A minibinder against the 5'-deoxynucleotidase HDDC2

A lysine sits on a loop of the target, the 5'-deoxynucleotidase HDDC2 from Chromadorea, and offers a partner three kinds of chemistry: a charged tip, a hydrocarbon stem and a backbone open to hydrogen bonding. Around it lies a mixed polar and nonpolar surface, the site addressed by a helical minibinder of 87 residues.

The target sequence is MSSKLQIFELLDVLDNLKHLKRTGWVKCGVPEPETVACHMYRMAVLAMALEGEIDNLDAMRTVKMALVHDIGEAIAGDITPHCGVSDQDKFDLEKKAIDTIASYVPNVGDEWTMLWKEYEEAASLTARVVKHLDKFDMIVQADKYEQTHAIDLQQFFTSTTGVLTMEPFATWDRELREKRNQRINKE

The starting binder is SELTPEERAALTFLYEAVLSGSSRILLLPIESVKQMIYLQQQMHKILEAQARGKTLEELLQDPEFKEIARKAAKILREAAEAARAAQ

The predicted pose of the binder on its target:
């Protein structure tokens, strides 16, 4: 018997992502913070916007990877570097989650698992771009929350110093931090 | 109504797992994905409560977290029984 698309199981996973508040913001007391799905959505749109901006980038593959890289958080939760979870325990939990979700979408499940694994390995151009998108999206959001909530989120800027080395992210990172420094110095 | 010792232990276990950042509970042989998502969602609610400074004792008296304790106890008991049967 061949596997069938398990649409309602997939919909349950996606519903949880739409409501799962990102752990990093929750820990810092950000009121009504963005969900994991909101973060994934903006990364995917930014990946589309990168069409023609990075030599040899497959923008549509980058969109797919952005949408898949965190899909396992619907089951595993949003595990941050500040959790007391070992790297191997994090990998095992996320692997179990992605395998479960992949079983719901038999025609594309292997592709989703490969995209997740490629993202985790961080060797390909696509994976490195999605890693940059993830970090850039985060600091953009941290800057917005500082402005709207009068809250200090310096830790997110400190932890990403020197991380965004690929253009155009390196230029964007520098420009964002310059604007932020000017804002903070006027206070 | 009052929580049983097992139900209190379940909420205590989740609270301490969230506080220490451990998600190993979700690696147990939980029967269904809906139960896994339920536990993950409740651990996230506990995280939110901890971020507001709520203590375990406060959650043990909270009707919402009492209900979480009851459902989590059932799920965790069944997972522990399944783990032993696989021995």
């Amino acid at each position: 018997m061949s596997s069938k698309l398990q649409i309602f199981e997939l919909l349950d996973v996606l519903d949880n992502l739409k409501h799962l508040k990102r752990t990093g913001w929750v820990k810092c007391g950000v009121p009504e913070p963005e969900t994991v799905a909101c973060h994934m959505y903006r990364m995917a749109v930014l990946a589309m916007a990168l069409e023609g901006e990075i030599d040899n980038l497959d923008a549509m593959r980058t969109v797919k990877m952005a949408l898949v890289h965190d899909i396992g958080e619907a089951i595993a939760g949003d595990i941050t570097p500040h959790c007391g979870v070992s790297d191997q325990d994090k990998f095992d939990l996320e692997k179990k989650a992605i395998d479960t979700i992949a079983s719901y979408v038999p025609n594309v499940g292997d592709e989703w698992t490969m995209l997740w694994k490629e993202y985790e390995e961080a060797a390909s151009l696509t994976a490195r771009v999605v890693k940059h998108l993830d970090k850039f999206d985060m600091i953009v959001q941290a800057d917005k929350y500082e402005q709207t909530h009068a809250i200090d989120l310096q830790q997110f800027f400190t932890s990403t110093t020197g991380v965004l080395t690929m253009e155009p992210f390196a230029t964007w990172d520098r420009e964002l931090r310059e604007k932020r420094n000017q804002r903070i110095n006027k206070e | 109504s009052e929580l049983t010792p097992e139900e209190r232990a379940a909420l205590t276990f989740l609270y301490e797992a969230v506080l220490s950042g451990s998600s190993r509970i979700l690696l147990l042989p939980i029967e269904s994905v809906k139960q896994m998502i339920y536990l993950q969602q409740q651990m996230h609610k506990i995280l939110e409560a901890q971020a507001r400074g709520k203590t375990l004792e406060e959650l043990l008296q909270d009707p919402e977290f009492k209900e979480i304790a009851r459902k989590a106890a059932k799920i965790l008991r069944e997972a522990a029984e399944a783990a032993r049967a696989a021995q």

All structures and binding effects here come from computation, not measurement.

The lysine is target K21. The binder's third helix meets its charge with E48 and its backbone with H44, and also runs past target I75, N16, L20 and V26. The binder's second helix covers another patch, around target D89, L93 and K96. Each candidate is made from the incumbent, the best design so far, and is judged against it.

The predicted outcome of E to I at position 48 is a loss of binding to the target. In the incumbent, this third-helix glutamate forms a salt bridge with target K21 and rests against target V26. Isoleucine could suit the valine but has no charge to offer the lysine, and the candidate has no reliably modelled placement. Since the edit stands alone, the missing ion pair is a reasonable explanation.

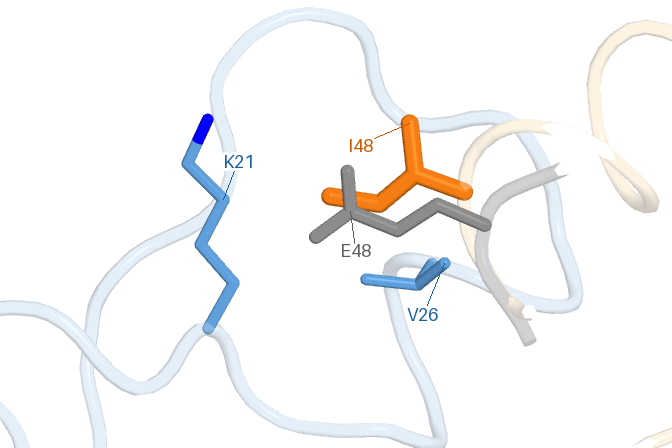
E to I at position 48 is shown near target K21 and V26, with the old side chain gray, the new one orange and target residues blue. In every panel, a dashed line is a polar contact in that particular model; the discussion ignores those that don't recur across predictions.

The binder is next modified through R to Y at position 24 and E to V at position 48, and its predicted affinity falls. Binder R24, on the second helix, pairs with target D89, so the two edits remove a salt bridge from each patch. No dependable complex emerges. The result fits a need for glutamate at position 48, though the tyrosine's share cannot be separated.

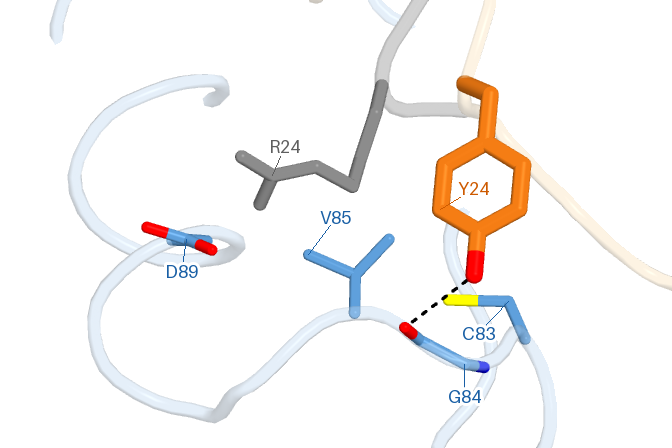
R to Y at position 24 is shown with target C83, G84, V85 and D89.

With M to V at position 36 and H to N at position 44, the candidate is expected to roughly match the incumbent. On the third helix, the shorter valine keeps the methionine's contact with target I75 but not with K96. Asparagine does what histidine does, lying against target L20 and hydrogen bonding to the K21 backbone. Elsewhere, binder E48 adds packing against target K21, while binder Q40 loses its hydrogen bond to target N16. These small changes may cancel, and the starting design stays.

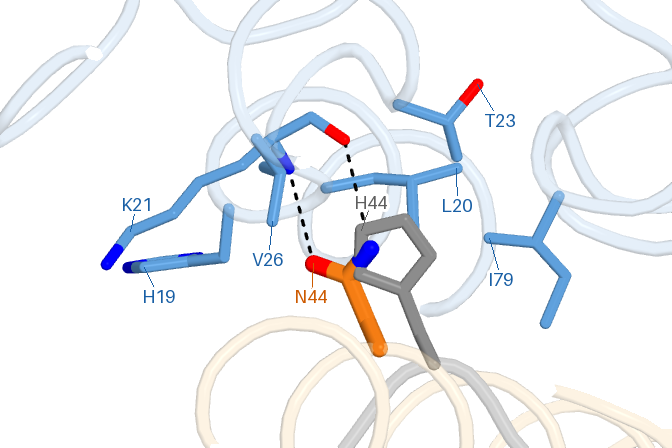
H to N at position 44 is shown among target H19, L20, K21, T23, V26 and I79.

A candidate carrying I to N at position 37 and Q to S at position 40 falls far short of the incumbent in modelled binding. Both original third-helix residues meet target N16, the isoleucine by packing and the glutamine by a hydrogen bond, and the glutamine also touches target G77. The candidate cannot be placed with confidence. Small polar side chains probably leave this stretch of the interface underfilled and costly to strip of water.

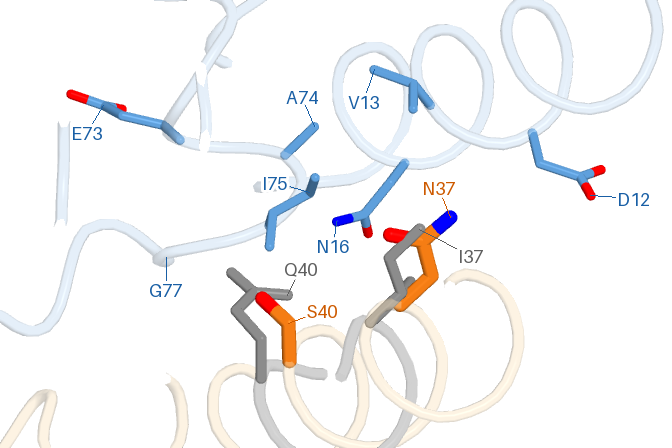
I to N at position 37 and Q to S at position 40 are shown near target D12, N16, I75 and G77.

If the edits are H to R at position 44 and A to Y at position 51, binding is predicted to be much poorer. Binder H44 fits against target L20 and the K21 backbone, while binder A51, two turns along the helix, sits on target V26. Both replacements are larger, and arginine brings positive charge toward the target lysine. Crowding or repulsion is plausible, but there is no trustworthy structure to decide between them.

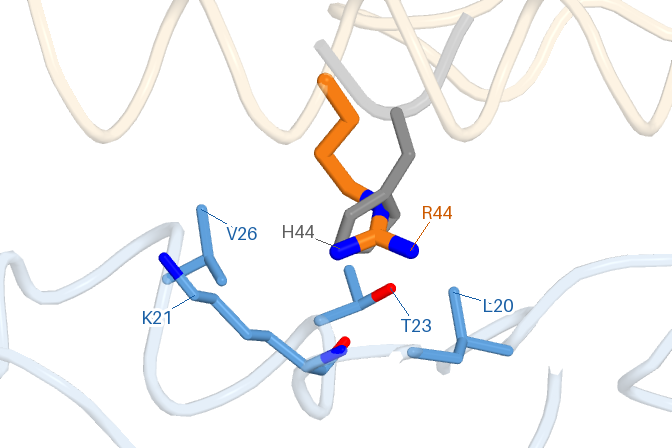
H to R at position 44 is laid onto the incumbent's pose beside target L20, K21, T23 and V26.

The computed outcome of Q to V at position 40 and H to Q at position 44 is a gain in binding. Valine gives up the hydrogen bond to target N16, keeps the contact with G77 and adds the target's L20 and I75. The new glutamine at position 44 preserves the contact with target L20 and the bond to the K21 backbone, and also packs against that lysine. Added nonpolar contact seems to repay the lost hydrogen bond, although neither edit can claim the gain alone. Both are carried forward in the new incumbent.

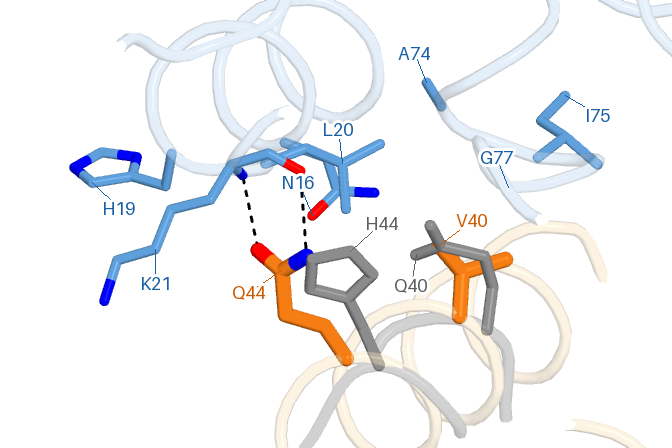
Q to V at position 40 and H to Q at position 44 are shown with target N16, L20, K21, I75 and G77.

Through Q to K at position 42 and M to L at position 43, the third helix is modified again, and predicted affinity drops steeply. Binder Q42 has no lasting contact with the target, whereas binder M43 leans on target I79. A branched leucine may fail to follow the flexible methionine's path. With the candidate's placement unresolved, however, the contacts do not explain so large a loss.

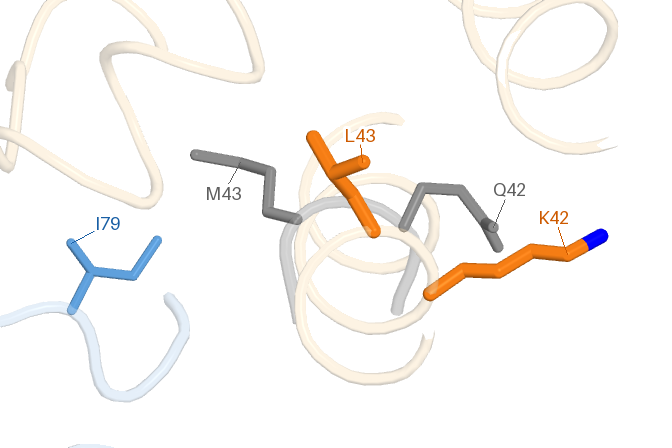
Q to K at position 42 and M to L at position 43 are laid onto the incumbent's pose near target I79.

If L to V at position 26 and L to Y at position 47 go ahead, the incumbent is expected to remain the better binder. On the second helix, valine keeps the leucine's contacts with target A76 and L93 and makes a backbone hydrogen bond to K96. On the third, tyrosine covers target T23, V26 and K27, as leucine does. Binder L28 loses its own backbone bond to target K96, but this near-even exchange leaves the decline largely unexplained.

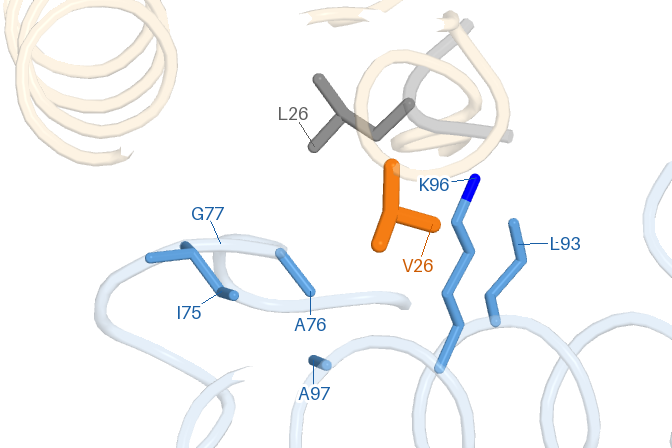
L to V at position 26 is shown among target I75, A76, G77, L93, K96 and A97.

The binder carrying S to P at position 23 and V to Q at position 40 about equals the incumbent in computed binding. The second-helix serine only grazes target A76, I79 and L93, whereas the proline ring settles against target I79, C83, V85 and L93. The restored glutamine regains its hydrogen bond to target N16 but loses I75, and binder L28 loses its backbone bond to target K96. A gain on one helix may offset a loss on the other. Neither edit is kept.

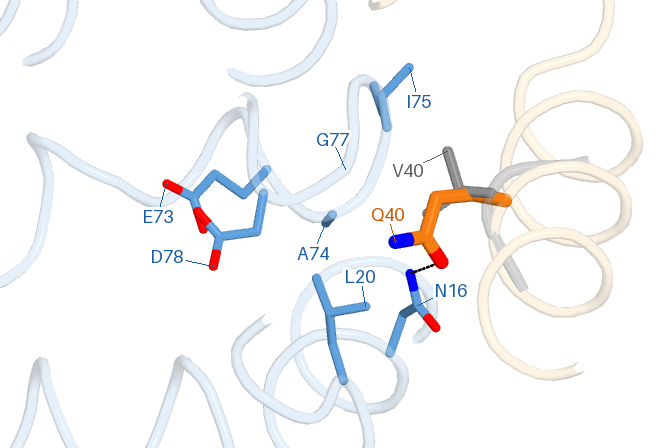
V to Q at position 40 is shown with target N16, L20, I75 and G77.

With S to Q at position 22 and V to A at position 40, binding is predicted to be poorer. The serine, in a binder loop, skims target I79 and V85, and its replacement hydrogen bonds to the backbone of target D78. Alanine retains only a faint touch on target I75, where valine meets L20, I75 and G77. The bond from binder L28 to target K96 is again absent. The new polar contact probably cannot repay the space left empty at position 40.

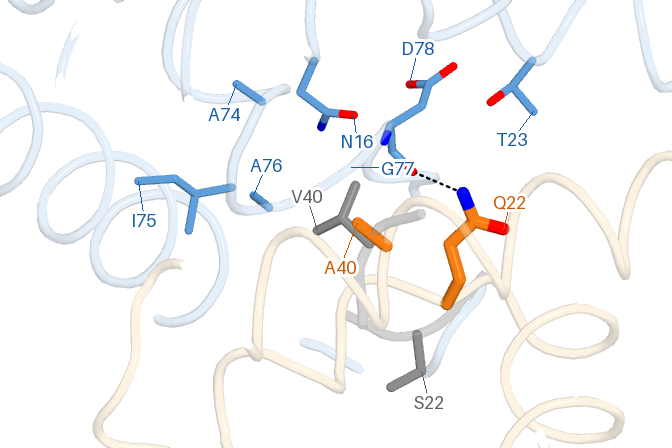
S to Q at position 22 and V to A at position 40 are shown near target N16, I75, G77 and D78.

The modelled outcome of V to Y at position 33 and M to F at position 36 is a loss of binding. Early in the third helix, binder V33 lightly brushes target I75, T100 and Y104, and binder M36 rests on target I75. Aromatic rings might seem a way to tighten this loose contact, yet no convincing complex results. There may be too little room for two rigid rings a turn apart.

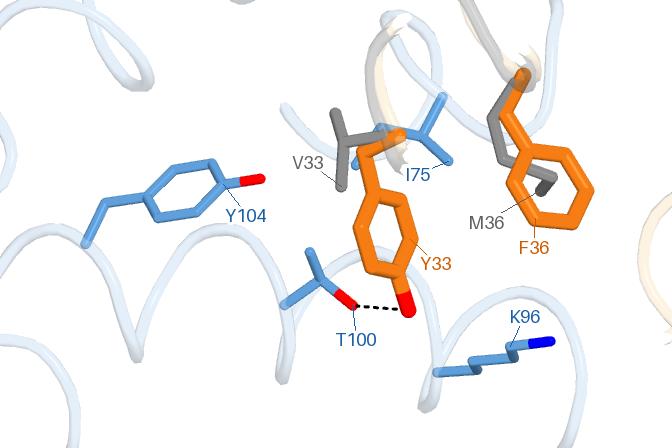
V to Y at position 33 and M to F at position 36 are shown with target I75, K96, T100 and Y104.

Two charges are reversed through R to E at position 24 and E to R at position 48, and predicted affinity falls sharply. The incumbent's salt bridges to target D89 and K21 can no longer form as before, and the candidate's position on the target is uncertain. Arginine facing the target lysine is a likely liability, in keeping with the earlier replacements of binder E48, but the two reversals cannot be weighed separately.

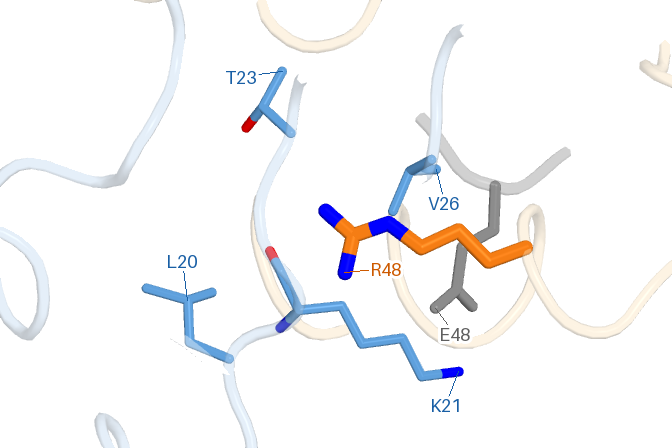
E to R at position 48 is laid onto the incumbent's pose beside target L20, K21, T23 and V26.

If I to M at position 37 goes ahead, the incumbent is predicted to be outperformed. Isoleucine touches target D12 and N16, and methionine keeps both while extending to target V13, A74 and I75. Its long, unbranched chain appears to reach a recess that isoleucine cannot. Farther off, binder S23 and R24 gain hydrogen bonds to the backbone of target C83 and G84, while binder L26, L28 and M36 lose contacts with target A76, K96 and I75, respectively. The gain belongs to this single edit, which passes into the new incumbent.

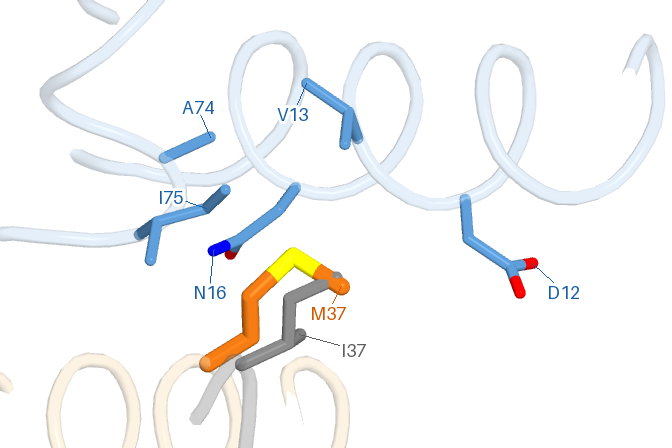
I to M at position 37 is shown among target D12, V13, N16, A74 and I75.

A candidate with R to E at position 24 and A to V at position 51 greatly underperforms the incumbent in modelled binding. Binder R24 now lies against target G84 and hydrogen bonds to its backbone, while binder A51 just reaches target V26. Glutamate cannot donate a hydrogen bond as arginine does, and valine is bulkier and less suited to a helix than alanine. Without a credible bound structure, the cause remains open.

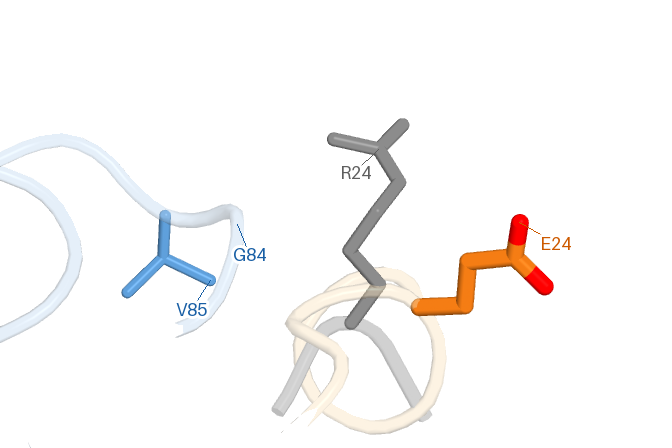
R to E at position 24 is laid onto the incumbent's pose near target G84 and V85.

If R to E at position 24 is made together with I to K at position 25, binding is expected to be better. The binder shifts on the target, and the glutamate packs against target D89, K90 and L93 in place of the arginine's contact with G84. The neighbouring lysine lightly touches target D89, where isoleucine has no steady partner. Binder L27 gains target A76 and binder L28 gains target D89 and D92, while binder S23 and L26 release target C83 and I79. An adjacent acid and base may complement the target's own D89 and K90, although no salt bridge is modelled there. Since the same glutamate appears in two much poorer candidates, its value seems to depend on the accompanying edit. Both edits are kept.

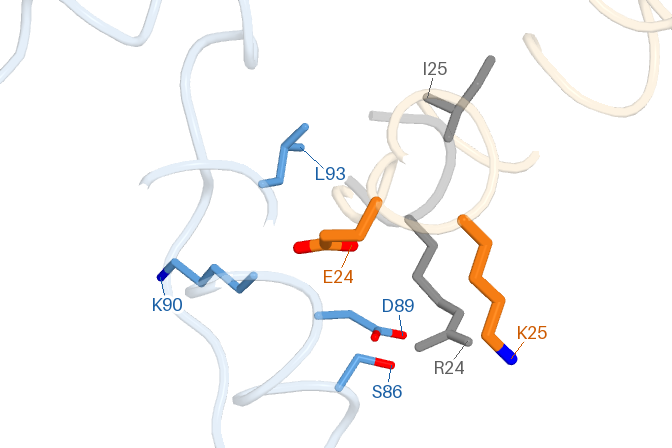
R to E at position 24 and I to K at position 25 are shown with target S86, D89, K90 and L93, the old binder laid onto the new pose.

This candidate is the best design overall, with a confidently modelled interface and far better predicted binding than the start. It differs from the starting binder by E24, K25, M37, V40 and Q44.

The final sequence is SELTPEERAALTFLYEAVLSGSSEKLLLPIESVKQMMYLVQQMQKILEAQARGKTLEELLQDPEFKEIARKAAKILREAAEAARAAQ

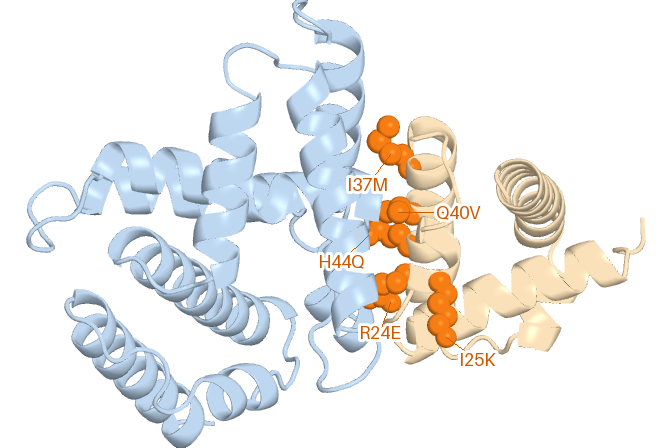
The whole final complex is shown with the target pale blue, the binder pale orange and the side chains that differ from the start as orange spheres.

The predictions favor a third helix that is nonpolar toward target I75 and polar toward target K21. Binder position 37 does best with a long, flexible methionine reaching target V13, A74 and I75, and position 40 suits a compact valine against target L20 and G77. Position 44 takes a moderately sized hydrogen-bonding residue, such as glutamine, for the K21 backbone, and position 48 favors glutamate for that lysine's charge. Binder V33, M36 and L47 supply further packing, and binder Q41 hydrogen bonds to target N16. At the other patch, the predictions favor binder E24 and K25 as a pair, with L27 and L28 against target L93 and the binder's backbone bonded to target K96.

They argue most directly against giving up the acid at binder position 48. On the less certain evidence of paired edits, they also disfavor very small residues at 40, asparagine at 37, arginine at 44, added bulk at 51, aromatic rings at both 33 and 36, lysine at 42 with leucine at 43, and valine at 26 with tyrosine at 47.